The target was the Activator of hsp90 ATPase 1 family protein from Toxoplasma gondii.

Target sequence: MATQICVEELFAVPAHVLYEAFLDPHQMMRVGLGAPAEIDPKVGGRFSWFNKSIEGEITALTPNKEIQEKWRFAEWEPMVYSDVKMKFDAEESDTTRLTIEQSGIPLTDKFGNGNCDVRVREGWRQHILDRFEKVLGYPRQK

Starting antibody Fv, with heavy (H:) and light (L:) chains each numbered sequentially: VH: QVQLVQSGAEVKKPGASVKVSCKAFGYTNTLYFIHWVRQAPGQGLEWVGWISILFGETNYAQKFQGRVTMTRDTSISTAYMELSRLRSDDTAVYYCARAEIFQMGMSIWGQGTMVTVSS VL: DIQMTQSPSSVSASVGDRVTIACRASESVGIFLNWYQQRPGKAPQLLIYAADFLQSGVPSRFSGSGSGTDFTLTINSLQPEDFATYYCQQRGSSPYTFGGGTKLEIK

Predicted complex (target, then binder):
Amino acid sequence: MATQICVEELFAVPAHVLYEAFLDPHQMMRVGLGAPAEIDPKVGGRFSWFNKSIEGEITALTPNKEIQEKWRFAEWEPMVYSDVKMKFDAEESDTTRLTIEQSGIPLTDKFGNGNCDVRVREGWRQHILDRFEKVLGYPRQK
Amino acid sequence: QVQLVQSGAEVKKPGASVKVSCKAFGYTNTLYFIHWVRQAPGQGLEWVGWISILFGETNYAQKFQGRVTMTRDTSISTAYMELSRLRSDDTAVYYCARAEIFQMGMSIWGQGTMVTVSS
Amino acid sequence: DIQMTQSPSSVSASVGDRVTIACRASESVGIFLNWYQQRPGKAPQLLIYAADFLQSGVPSRFSGSGSGTDFTLTINSLQPEDFATYYCQQRGSSPYTFGGGTKLEIK
């Protein structure tokens, strides 16, 4: 069976700032602490992050409001993708609620290791969203 | 807790080859690189190259290009470095070190393998 | 190749002192700079990655700063176990070169 996760954070920046960061290979590389990143920022465009350990395809774009992707770790079975929906909800002046919903996460990778959902959740929190604050300078609120 | 254990010390003559192994123990995945770093007696650290465990891709310092080969066997969690056409100035301790793909620092190091090249 | 210059090459200090070690790259490496500690006869240990990220388990008295070409490692309130050799390493461009090291000795 597949699993799903949801991660939510409130950032003290406008929605377009967060939205654009997910579509800008320079900001993706900074979040990756120098690991190569590539992205074609259009529907049907492919991307890779963290030196190709994450890869996928953009499936929908609603400017400054939503990004949808097919998304995988390279260690998952070939052609196994999860579905990601990132929502950018502008709230009070210059704050944005980012919600990341991800479904279709496999139970095991191609080597039989479990806990893929835990690794995906920890990856978003520790290696991406924490770094939006520490590296890109986007303050978080509670 | 991941640990890296390297093969034992080697004594070689000039012109020979050496193959050092680096076996990982503990939680295993493939989202990391094994770097090889050497240190001649009384000297600083010198980067030799890396191998991506996930992809098997390698990257070598130009100084070693053509003499070094890095491989891995994911079924036994082991990386290898082979250095050929050894010279006396290859005498060093050779370390393997694991760098997590998401962190990019060499956070876990093997104990080192002394390779002595003498006639 | 990007050359990494550390200064000083050695420093004498007492327990409780603050010590700063500098590392300079011959061209910009952005934030892609790591710091390692090596005690005599031991393998190096990662202290700081990406200029100022503290490795898990490393005491908070260690901190890093800098970007581009100029970086520093700061050790606040030295402890007996901090007497070691410190190396910077750039990861901006292959080969991922190390500095020459800074030996920190007890005064």

All structures and changes in binding described here were computed, not measured.

The first mutant carried L:F53N in CDR-L2, where the phenylalanine had rested against target L33, R131, K134 and V135. It ranked worse than the starting design, which remained the baseline. The asparagine could not be placed reliably, so its contacts were unknown. A small polar amide was probably a poor substitute for a ring lying among aliphatic side chains and the hydrocarbon stems of basic residues.

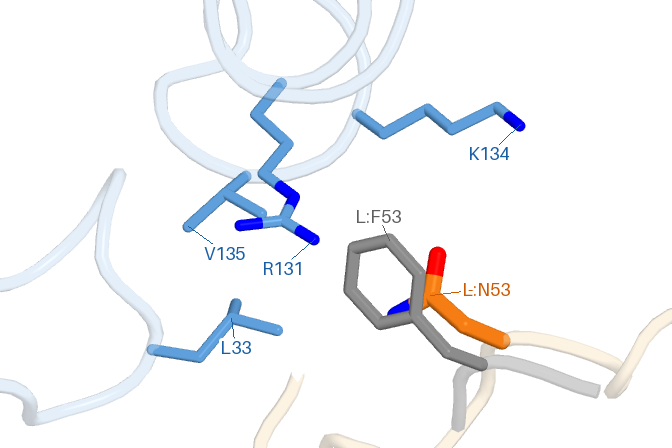
L:F53N is shown with target L33, R131, K134 and V135, with the old side chain in gray, the new one in orange and target residues in blue. Here and below, any dashes link polar atoms that lie close in one sampled model; the discussion ignores those that don't recur across predictions.

H:T28R lengthened a CDR-H1 residue that had only grazed target N113. Predicted affinity increased greatly, and this mutant became the baseline. The arginine lay against target F111 and formed a backbone hydrogen bond with target N113, while H:F102 lost its contact with target I54. The long side chain may have helped by reaching an aromatic surface that threonine could not.

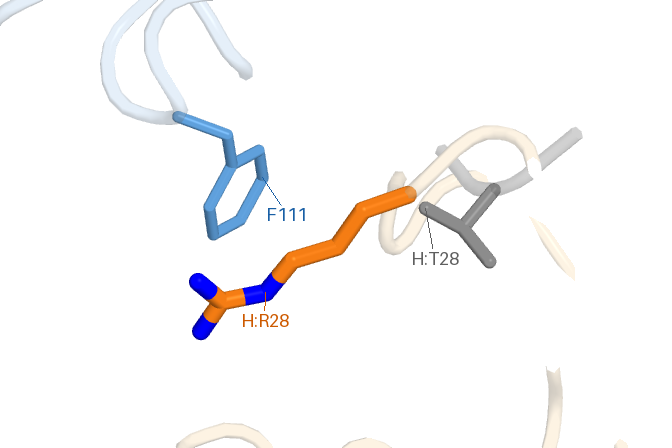
H:T28R is shown beside target F111.

H:F33D placed a carboxylate in CDR-H1, where the phenylalanine had made marginal contact with target N51. The mutation was expected to hurt binding and was dropped. The aspartate found no stable partner on the target, and L:R91 lost its hydrogen bond to the backbone of target L33. This effect on the other chain suggested that the ring helped to position neighboring loops.

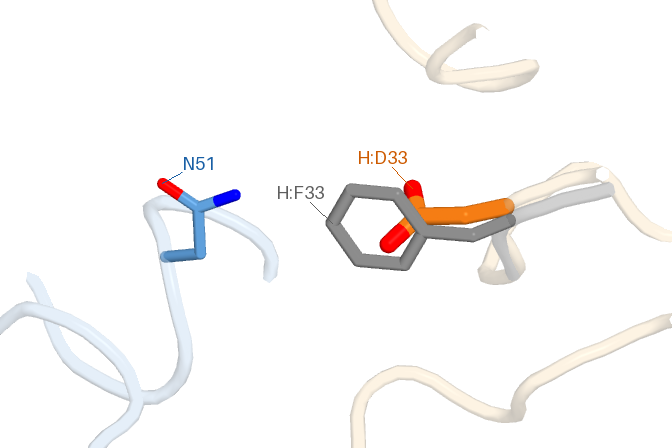
H:F33D is shown with target N51.

H:R28Y exchanged the arginine, which contacted target F111 and N113, for an aromatic residue. This mutant ranked far worse than the baseline, and the arginine was kept. Tyrosine retained both the packing against target F111 and the backbone hydrogen bond with target N113, so the contacts did not explain the loss.

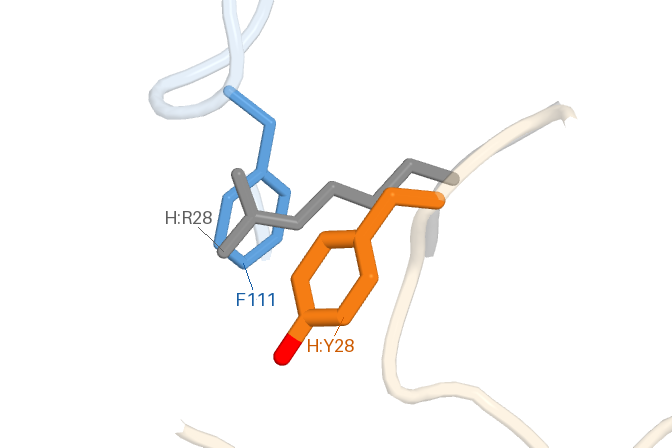
H:R28Y is shown next to target F111.

The next mutant combined H:R28G with H:M104F. The arginine had engaged target F111 and N113, whereas the CDR-H3 methionine had only brushed target G32, L33 and A35. Together the mutations were predicted to destabilize the complex severely, and neither was retained. No reliable binding geometry emerged. Loss of the arginine side chain, greater loop flexibility from glycine or crowding by the new ring could each have contributed, but their effects could not be separated.

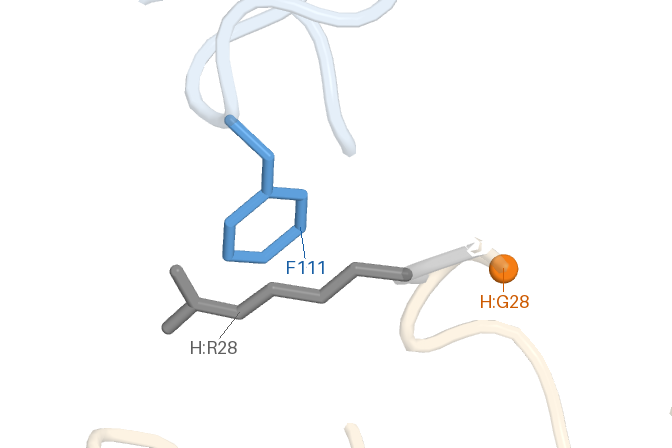
H:R28G is shown with target F111, with the mutant superimposed on the pose of the earlier design.

H:F33I replaced the ring near target N51 with a branched aliphatic side chain. Predicted affinity decreased sharply, leaving the baseline as it was. The isoleucine made no persistent target contact, and H:I101 in CDR-H3 lost its packing against target F50 and S53. Both substitutions at this position had thus disturbed contacts elsewhere, which suggested that the size and flat shape of phenylalanine supported the binding site in a way that hydrophobicity alone could not.

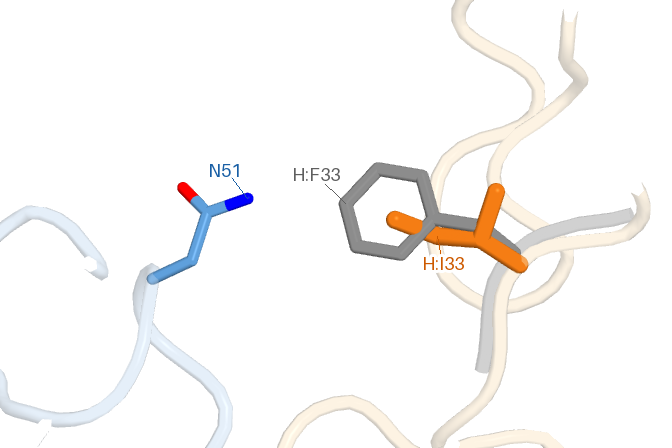
H:F33I is shown with target N51.

L:G30D added an acidic side chain to CDR-L1, at a glycine with no consistent target contact. The mutation was predicted to stabilize the complex and joined H:T28R in the baseline. The aspartate formed a salt bridge with R30 in a target helix. The gain probably came from pairing opposite charges at a position that had offered the target little before.

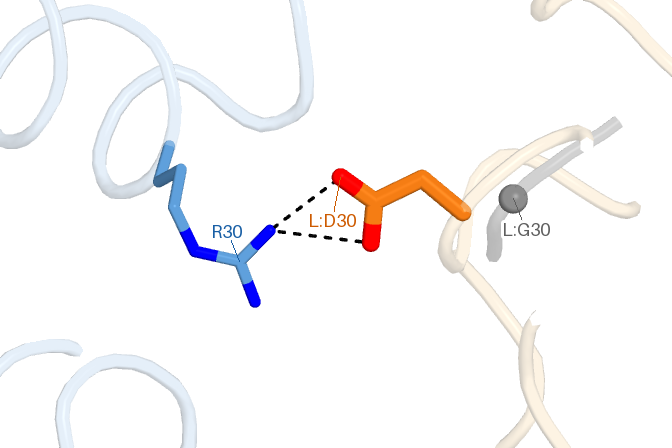
L:G30D is shown beside target R30.

H:F55Y added a hydroxyl to the CDR-H2 ring that lay against target K52. The mutant ranked about level with the baseline and was not carried forward. Tyrosine preserved the packing and formed a hydrogen bond to the backbone of target K52, and H:F102 regained contact with target I54. The new bond may only have repaid the cost of removing water from the polar groups involved.

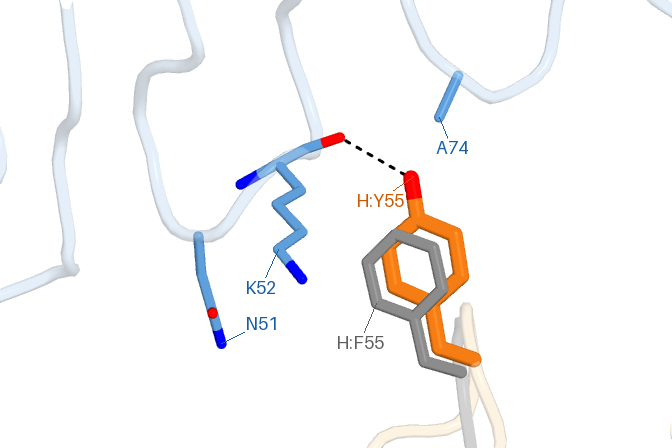
H:F55Y is shown among target N51, K52 and A74.

L:F53L put leucine in place of the ring that contacted target L33, R131, K134 and V135. Predicted affinity was essentially unchanged, and the phenylalanine stayed. Leucine reached target L33 and K134 but not the others, and the salt bridge from L:D52 to target K134 disappeared. Meanwhile H:Y27 gained packing against target R119, as did H:F102 against target I54. Taken with the asparagine result, this suggested that the position needed nonpolar bulk but not necessarily a ring.

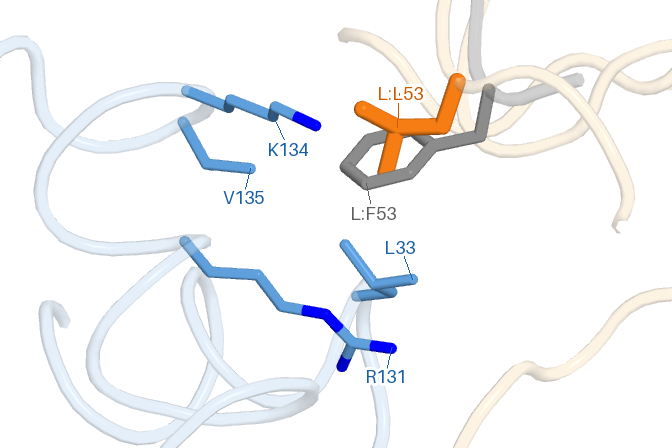
L:F53L is shown with target L33, R131, K134 and V135.

L:A50L enlarged a small CDR-L2 residue that sat against target L33. It was expected to hurt binding substantially and was discarded. The leucine still touched target L33, but L:F53 lost its packing on that residue and L:R91 lost its hydrogen bond to the same residue's backbone. New contacts of H:F102 with target I54 and L:I31 with target V135 did not compensate. The larger side chain probably crowded its neighbors away from target L33.

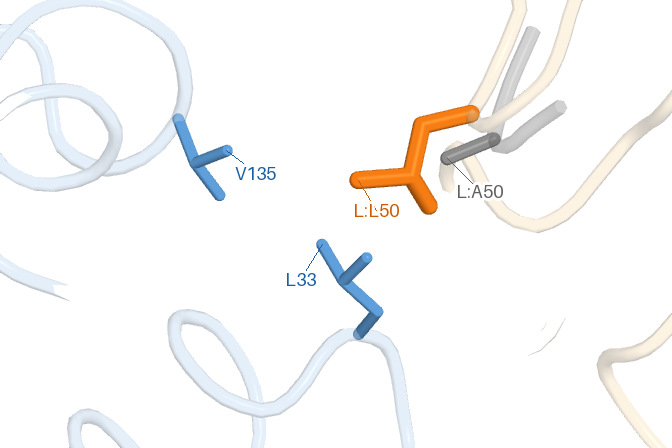
L:A50L is shown with target L33 and V135.

H:T30I altered a CDR-H1 threonine that had formed side-chain and backbone hydrogen bonds with target E75 and leaned on target F111. The predicted stability of the complex hardly moved, so the baseline was kept. Isoleucine preserved the backbone bond and the contact with target F111, and it packed against target E75 in place of the hydroxyl bond. The added packing plausibly offset the lost polar interaction.

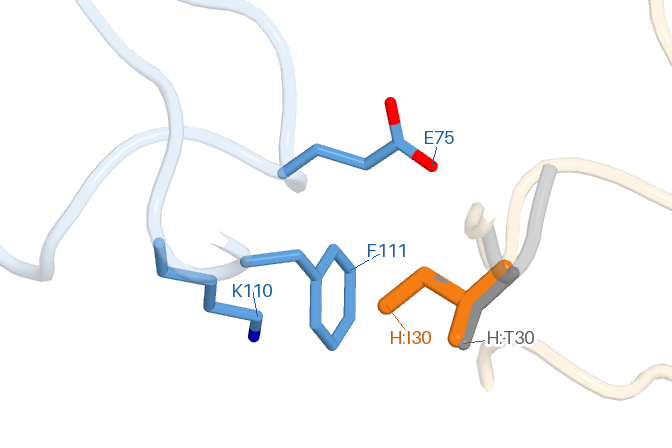
H:T30I is shown with target E75, K110 and F111.

L:D52W substituted a large aromatic residue for the CDR-L2 aspartate that formed a salt bridge with target K134. The mutation was expected neither to help nor to hurt, and it was not adopted. Tryptophan made only glancing contact with target K134, and L:F53 lost contact with target L33. The salt bridge therefore seemed to contribute little, in keeping with its tolerated loss in L:F53L.

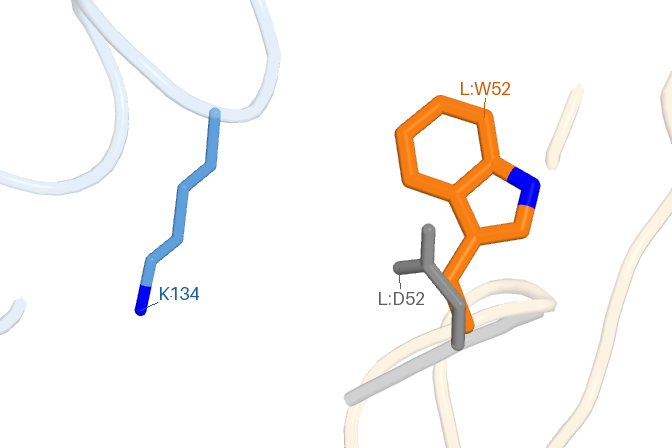
L:D52W is shown beside target K134.

Another mutant paired H:F55D with L:R91Y. The phenylalanine had rested on target K52, and the CDR-L3 arginine had donated a hydrogen bond to the backbone of target L33. The pair ranked better, and both mutations entered the baseline. H:D55 formed a salt bridge with target K52, while L:Y91 kept the hydrogen bond and also packed against target L33. Elsewhere, H:L54 shifted from target S53 to K52, H:F102 took over from H:I101 at target S53, and L:I31 reached target V135. Charge pairing and fuller enclosure of target L33 were both plausible causes, but neither mutation was examined alone.

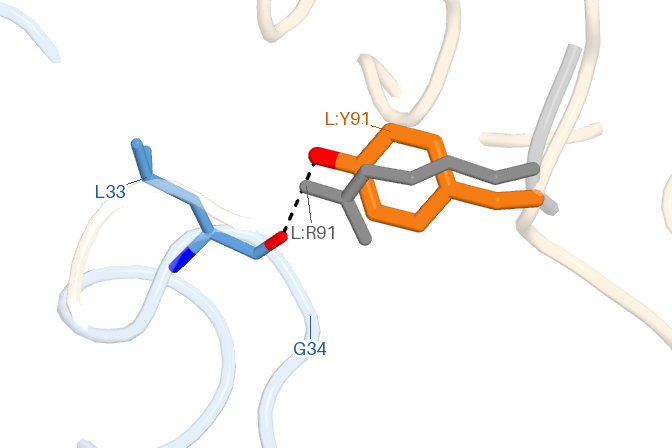
L:R91Y is shown with target L33 and G34.

H:R28Y was then introduced into this baseline, in which the arginine still contacted target F111 and N113. This time predicted affinity stayed about the same, and the arginine was retained. Tyrosine again reproduced the packing and the backbone hydrogen bond. The contrast with its earlier large penalty suggested a dependence on the rest of the design, although the local contacts did not reveal why.

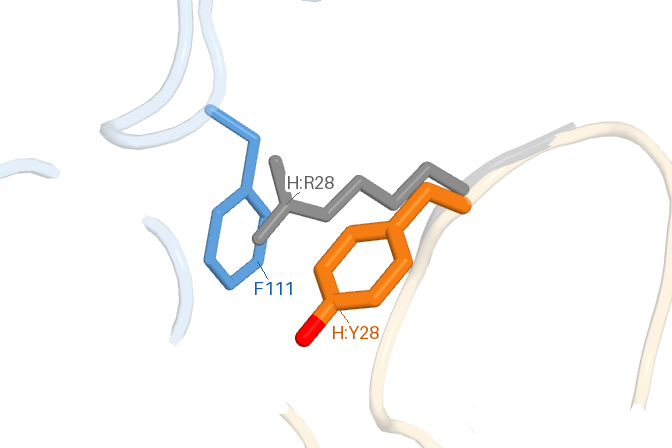
H:R28Y is shown with target F111.

The best design carried H:T28R, H:F55D, L:G30D and L:R91Y. It ranked far better than the starting design, and its interface was modelled with confidence.

Its sequence: VH: QVQLVQSGAEVKKPGASVKVSCKAFGYRNTLYFIHWVRQAPGQGLEWVGWISILDGETNYAQKFQGRVTMTRDTSISTAYMELSRLRSDDTAVYYCARAEIFQMGMSIWGQGTMVTVSS VL: DIQMTQSPSSVSASVGDRVTIACRASESVDIFLNWYQQRPGKAPQLLIYAADFLQSGVPSRFSGSGSGTDFTLTINSLQPEDFATYYCQQYGSSPYTFGGGTKLEIK

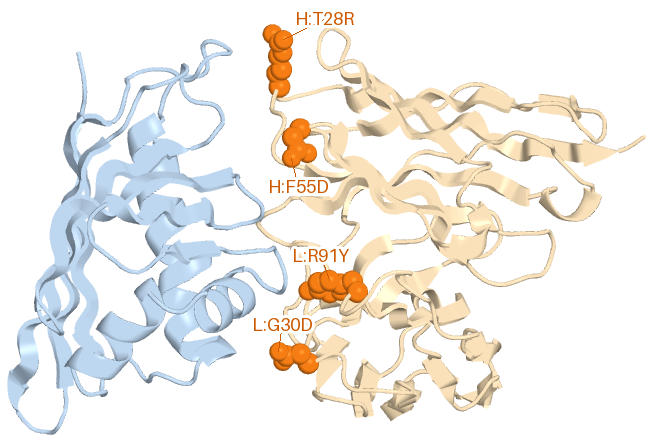
The whole final complex is shown with the target in pale blue, the binder in pale orange and the side chains that differ from the start as orange spheres.

Overall, the predictions favored a binder that covered nonpolar patches on the target and placed acidic residues near certain basic ones. In the light chain, L:F32, L:Y49, L:A50, L:F53 and L:Y91 surrounded target loop residue L33, with a small side chain preferred at L:50 and a sizeable hydrophobic one at L:53. In the heavy chain, H:F102, which was never varied, lay against target F50, S53, I54, F73 and H127, and phenylalanine at H:33 appeared to support the surrounding loops. Arginine at H:28 was the most dependable partner for target F111, since tyrosine matched it in only one background. Aspartate was favored at L:30, opposite target R30, and at H:55, opposite target K52, when accompanied by L:Y91. Threonine and isoleucine served about equally at H:30, and the salt bridge at L:52 appeared dispensable. The predictions argued against enlarging L:A50, placing a small polar residue at L:53, or giving up the ring at H:33.